Client: The target is a carboxymuconolactone decarboxylase family protein from Halobacteria: MARVDLKNQKDLPEEYQYLMGKDALGERNIFRAMGNNPPILKSYMLYGTTLWKECGLSPKDRELVILAIARELNSEYEWQQHYDIGQKAGVSIEEMRIIGENKLELLDEKISVALEYAQAFVKGKVTGEIHQKLRENYDDREIVGIAMLSSHYLATAEILFGLEVPLEDEFVGWNPE

The starting design is a 65-residue minibinder: MSLEEELKEALEKAIEKGKNSQYYLFYILLNVVDRAGGDLEKIKKAQEIYREILKNNPDIKKEYQ

Here is the predicted structure of the unmutated complex.
Amino acid sequence: MARVDLKNQKDLPEEYQYLMGKDALGERNIFRAMGNNPPILKSYMLYGTTLWKECGLSPKDRELVILAIARELNSEYEWQQHYDIGQKAGVSIEEMRIIGENKLELLDEKISVALEYAQAFVKGKVTGEIHQKLRENYDDREIVGIAMLSSHYLATAEILFGLEVPLEDEFVGWNPE
Amino acid sequence: MSLEEELKEALEKAIEKGKNSQYYLFYILLNVVDRAGGDLEKIKKAQEIYREILKNNPDIKKEYQ
Repeated sequence: MARVDLKNQKDLPEEYQYLMGKDALGERNIFRAMGNNPPILKSYMLYGTTLWKECGLSPKDRELVILAIARELNSEYEWQQHYDIGQKAGVSIEEMRIIGENKLELLDEKISVALEYAQAFVKGKVTGEIHQKLRENYDDREIVGIAMLSSHYLATAEILFGLEVPLEDEFVGWNPE
Repeated sequence: MSLEEELKEALEKAIEKGKNSQYYLFYILLNVVDRAGGDLEKIKKAQEIYREILKNNPDIKKEYQ
């Protein structure tokens, strides 16, 4: 059970109700939890959608980074959400298994470097060597995008853990079929 | 150009260019409403325009792409 109420669309002040409902970004428990503070939910959604649009990665590569972060943090909620979103963006089940088993060297080198960076980033362990590998494959715009994406999903994982936001469905597992 | 006209144009242009996922169209709505500064009448109008665009374009991808 979540540690805060899970708000529905009608629970929000009228000026914020557009953030929720069938026409928004899905009926997700994290948004329902954040709906207890509608101005922050609005800013969270705006920032998150800006990251998706402007991080400099393809939708597939973006989702691979997010899945690697979720796996590193053992965030079942983030993994579950992006298991579905990732497939729709072109992530294969095999790629998800590779990430779930931490066999990143089996991925293409460019994306493997980004995933390694993101996993180090969320642990506070980016070394000069890790950053240098990233710089050899990505420009400064893309590097900032990857770093900000990593920061965002770290913060999101902490919110999910701290507020005990429940999964909407049964966990698919780290090695989905 | 009013915010309503700007929103409609931006949504129609995105659809014309094939950027027609619900996620991306909602992003456009978020940006326009943010500039309305809490003006409830403008927010309601923007929502009406957005819903009408979704209704008139049933091929919009309902998934995050």

How does it sit?

Consultant: The predictions cannot place it reliably on the target. Every structure and outcome here is computed, with no measurement behind it.

Client: In the binder, is Y to T at position 23 an upgrade?

Consultant: No, more of a predicted sidegrade. With either side chain at this helix 2 site, the placement is too uncertain to interpret. The starting design remains the parent sequence, our best so far.

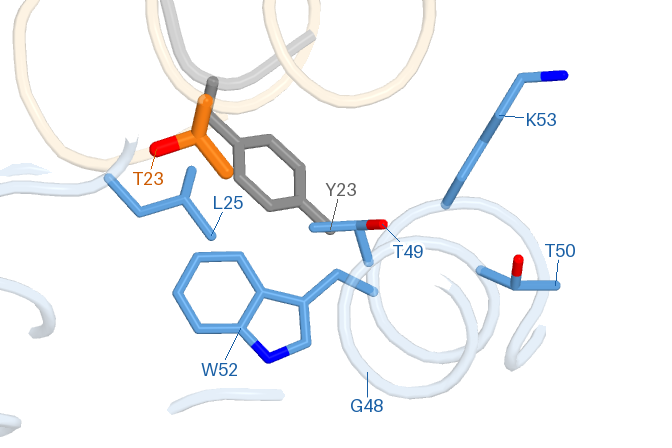
Y to T at position 23, old side chain gray and new orange, with target residues including T49 and W52 in blue. These views use one predicted model apiece and draw its polar contacts as dashes; only those that persist from model to model count as bonds in the text.

Client: Where does a variant with Y to R at position 27, V to A at 33 and E to D at 63 stand against the parent sequence?

Consultant: Ahead in predicted binding, so it becomes the parent sequence. A credible pose emerges: R27 on helix 2 lies against target T49, T50 and K53, hydrogen-bonding to T50 despite the nearby positive lysine. A33 meets target Y18, while D63, in a loop, has no consistent partner. No single substitution can take the credit.

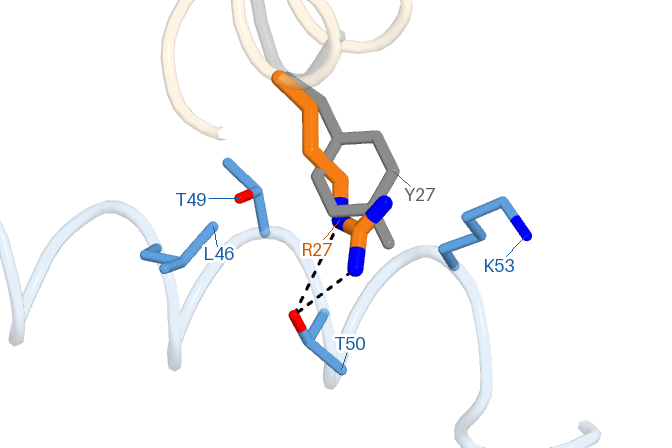
Y to R at position 27, with target T49, T50 and K53.

Client: Does this new parent sequence bind better with Y to T at position 23?

Consultant: Yes, better in the prediction, and T23 stays. Both side chains touch target T49 and W52. Elsewhere, binder Y64 gains target R28, and binder Q22 stops resting on target D23. The smaller threonine may let the binder settle differently, a benefit that apparently depends on the previous substitutions.

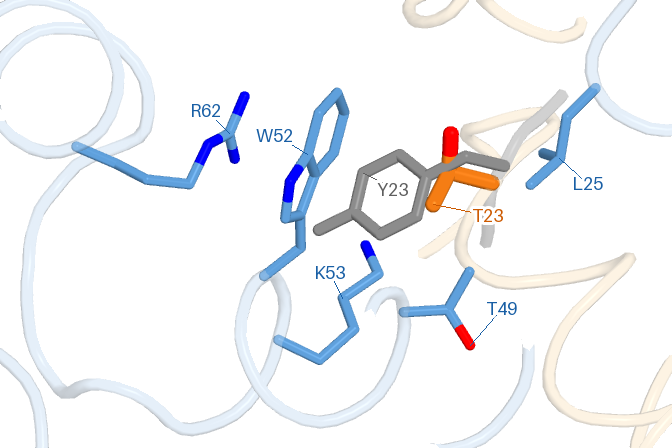
Y to T at position 23, with target L25, T49 and W52.

Client: With L to V at position 40 and Y to I at 64, is the binder stronger or weaker?

Consultant: Stronger, as modelled, and both carry forward. V40 on helix 3 retains target E14 and E15. In the loop, I64 gives up target F31 but keeps L25, W52, I85 and R28, to which its backbone still hydrogen-bonds. A branched hydrocarbon seems sufficient for that largely nonpolar patch.

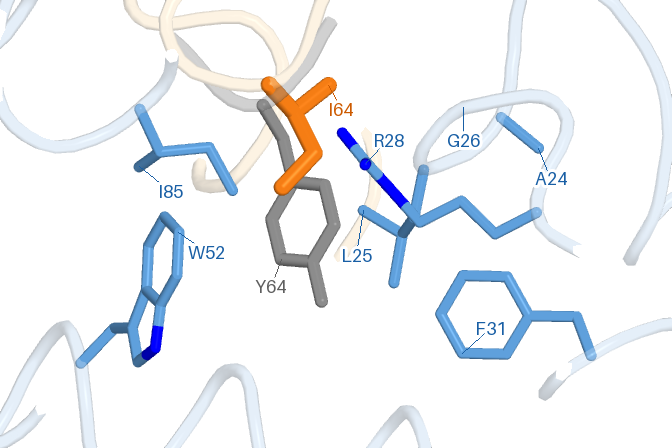
Y to I at position 64, with target L25, R28, F31, W52 and I85.

Client: Which way does affinity shift with F to Y at position 26 and Y to K at 50?

Consultant: Sharply downward, by prediction, so neither stays. Y26 hydrogen-bonds to the backbone of target Y18 and reaches M45, but loses L19. K50 keeps the bond to target D23's backbone without tyrosine's packing. Binder Q22 and R27 lose hydrogen bonds too. Burying a hydroxyl among nonpolar neighbours may be part of the cost.

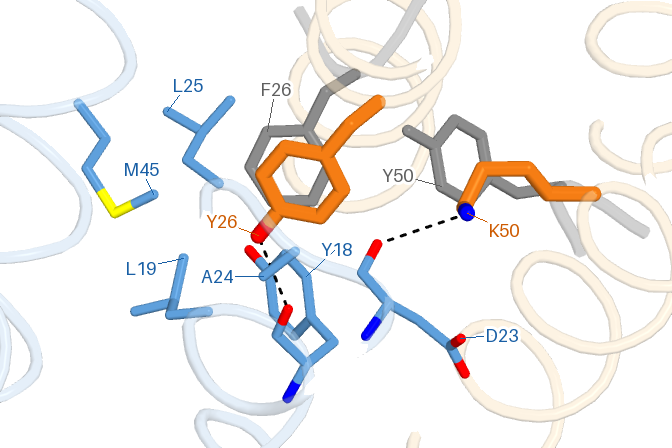
F to Y at position 26 and Y to K at 50, with target Y18, L19, D23 and M45.

Client: Is A to N at position 33, with L to N at 54, an upgrade?

Consultant: No, a large predicted downgrade. N33 still meets target Y18, but N54 on helix 3 lets go of target D23. Binder Q22, I64 and Q65 lose hydrogen bonds, which new contacts with target K53 apparently cannot offset. The parent sequence stands.

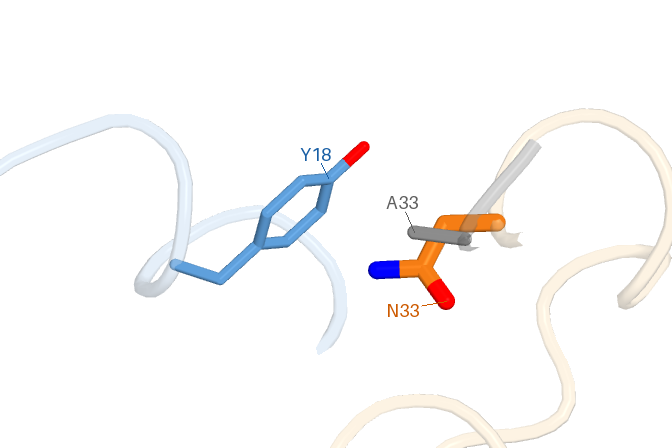
A to N at position 33, with target Y18.

Client: Where does F to N at position 26, with D to E at 63, leave us?

Consultant: Far behind the parent sequence in computed binding, so both are dropped. N26 bonds to target L25's backbone but loses Y18 and L19, while E63 only grazes target K88. Binder R27 also rearranges its bonds. Both rounds altering F26 suggest a preference for a nonpolar ring, though neither isolates it.

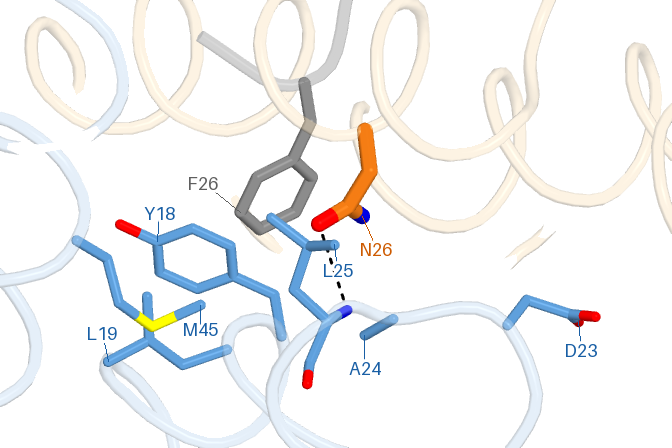
F to N at position 26, with target Y18, L19, A24 and L25.

Client: Does it bind better with Q to I at position 65?

Consultant: No, worse as predicted, so Q65 stays. This terminal glutamine hydrogen-bonds to target K22's backbone and, through its own backbone, to target K88. Isoleucine, lacking a polar side chain, merely brushes target W52, P59 and K88. Neighbouring binder I64 also loses its bond to target R28.

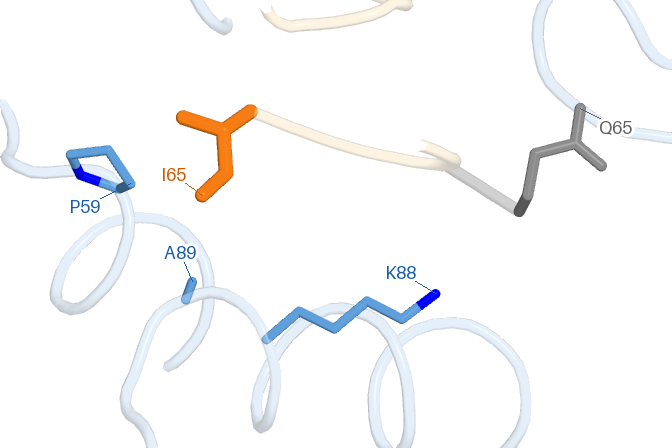
Q to I at position 65, the old binder overlaid on the new pose, with target P59, K88 and A89.

Client: Is a variant with Y to S at position 24 and Q to H at 47 stronger or weaker?

Consultant: Stronger in the model, and both join the parent sequence. S24 gives up tyrosine's contact with target K53. H47 on helix 3 keeps target Y18 and adds a hydrogen bond to D23. Histidine's ring can both pack and donate a bond, which plausibly helps.

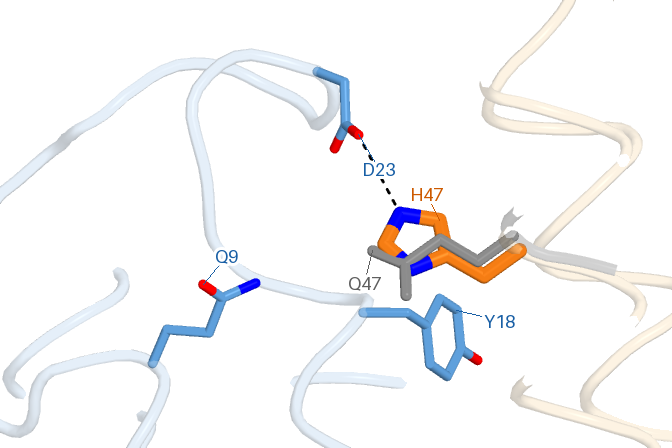
Q to H at position 47, with target Q9, Y18 and D23.

Client: Predict the affinity shift for R to N at position 27 with I to E at 64.

Consultant: Downward; affinity is expected to drop steeply, and neither is kept. N27 hydrogen-bonds to target T49, T50 and K53, but E64 loses all of isoleucine's steady contacts. A carboxylate probably suits that nonpolar patch poorly, although N27 may share the blame.

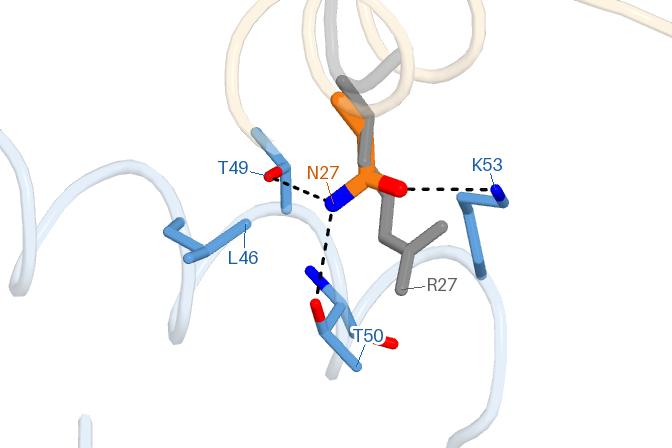
R to N at position 27, with target T49, T50 and K53.

Client: Is L to M at position 30, with K to R at 44, an upgrade?

Consultant: No, a large computed downgrade, so the parent sequence holds. M30 on helix 2 trades target Y18 for L19. R44 on helix 3 remains positive yet loses the salt bridge to target E14, and binder I64 sheds some packing. Shape seems to matter even when chemistry is conserved.

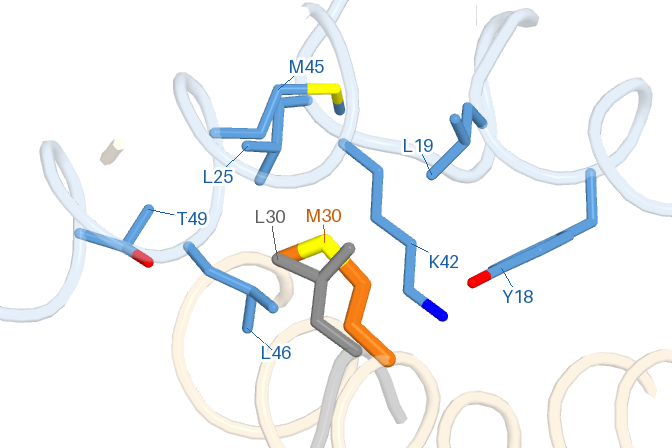
L to M at position 30, with target Y18, L19, M45 and L46.

Client: Where does the design stand with R to E at position 27, H to V at 47 and K to D at 61?

Consultant: Far behind in predicted binding, and all are discarded. E27 gains a salt bridge to target K53 but loses the bond to T50. V47 cannot replace histidine's bond to target D23, and D61 loses a faint touch on target K88. Pairing opposite charges does not rescue this combination.

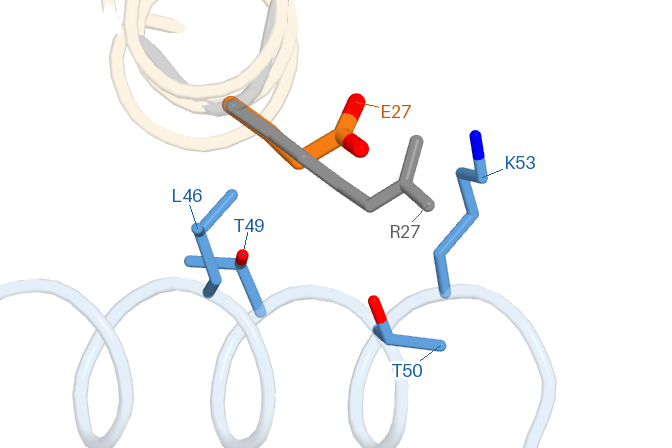
R to E at position 27, with target T49, T50 and K53.

Client: Does it bind better with I to M at position 43, K to E at 61 and D to F at 63?

Consultant: No, far worse by prediction, so none stays. In the parent sequence, I43 on helix 3 nestles against target E15 and Y18, while the two loop residues only skim the target. The variant cannot be placed reliably, leaving no contacts to identify the cause.

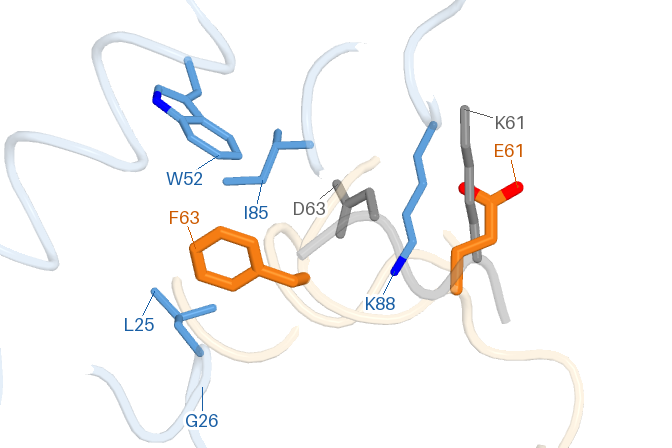
D to F at position 63 and K to E at 61, with target W52, I85 and K88.

Client: Is it stronger or weaker with V to M at position 32 and R to K at 51?

Consultant: Stronger, as computed, and both are adopted. Position 32 has no lasting target contact either way, and K51 leans on target D23 as arginine does. Binder L30 loses target Y18 but gains a bond from its backbone to target K42. The effect may be indirect; the substituted residues' contacts don't explain it.

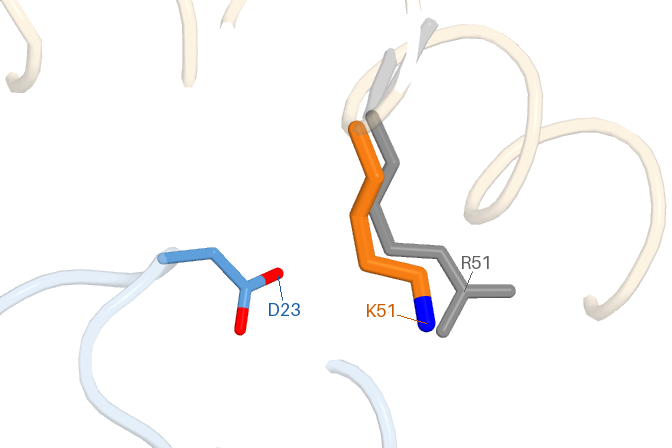
R to K at position 51, with target D23.

Client: Which way does L to I at position 29 move affinity?

Consultant: Downward, with a large predicted drop, so L29 remains. Both isomers touch target Y18, but binder V40 loses target E15 and binder I64 loses target I85. Isoleucine branches closer to the backbone, which might nudge helix 2 and loosen distant contacts.

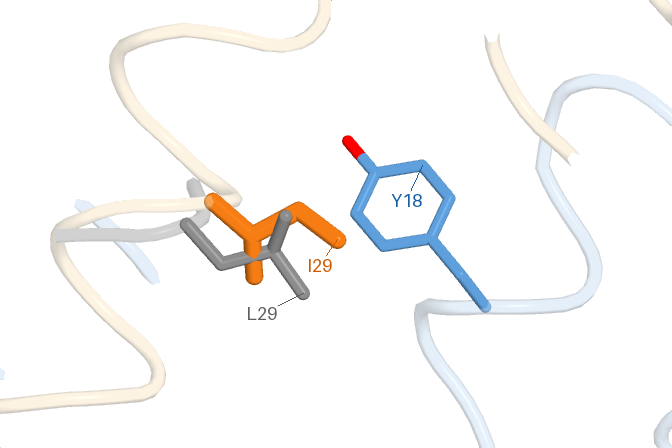
L to I at position 29, with target Y18.

Client: Is H to N at position 47, with N to E at 56, an upgrade?

Consultant: No, a modelled downgrade, and neither carries forward. N47 keeps target Y18 but loses the bond to D23, while position 56 has no steady partner before or after. That again points toward histidine's hydrogen bond being useful.

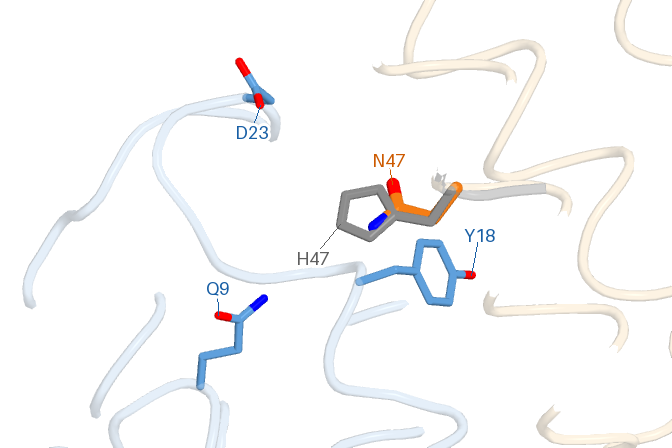
H to N at position 47, with target Q9, Y18 and D23.

Client: Which design comes out best overall?

Consultant: The one from the round introducing M32 and K51, with a confident interface and predicted binding far better than the start: MSLEEELKEALEKAIEKGKNSQTSLFRILLNMADRAGGDVEKIKKAHEIYKEILKNNPDIKKDIQ

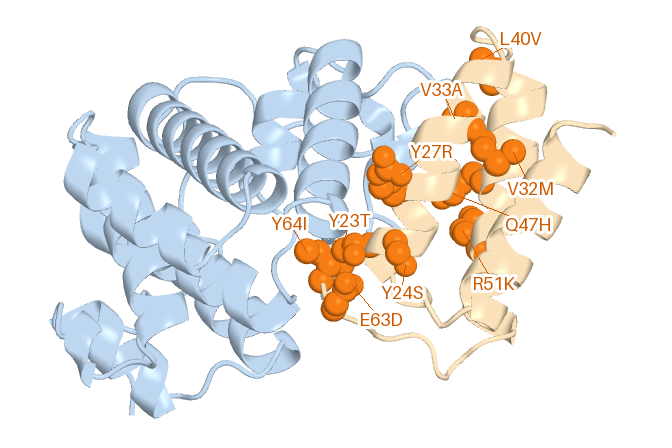
The final complex, target pale blue and binder pale orange, with side chains that differ from the start as orange spheres.

Client: What does this target want from a binder?

Consultant: The predictions favor an interface spanning two helices and the terminal loop. On helix 2, that means nonpolar F26, L29, L30 and A33 over target Y18, L19, L25, M45 and L46, with compact T23 beside target W52. Around them, binder Q22 hydrogen-bonds to the target's backbone from K22 to A24, R27 bonds to target T50, and D34 pairs with target K42.

On helix 3, they favor nonpolar V40 and I43 against target E15, K44 bridging to target E14, and H47, Y50, K51 and L54 surrounding target D23. In the loop, they favor hydrophobic I64 against target L25, W52 and I85, followed by glutamine.

They disfavor isoleucine at binder positions 29 and 65. With less certainty, because the substitutions come in groups, they also argue against added polarity at 26, negative charge at 64, and giving up the salt bridge at 44 or the hydrogen bond at 47.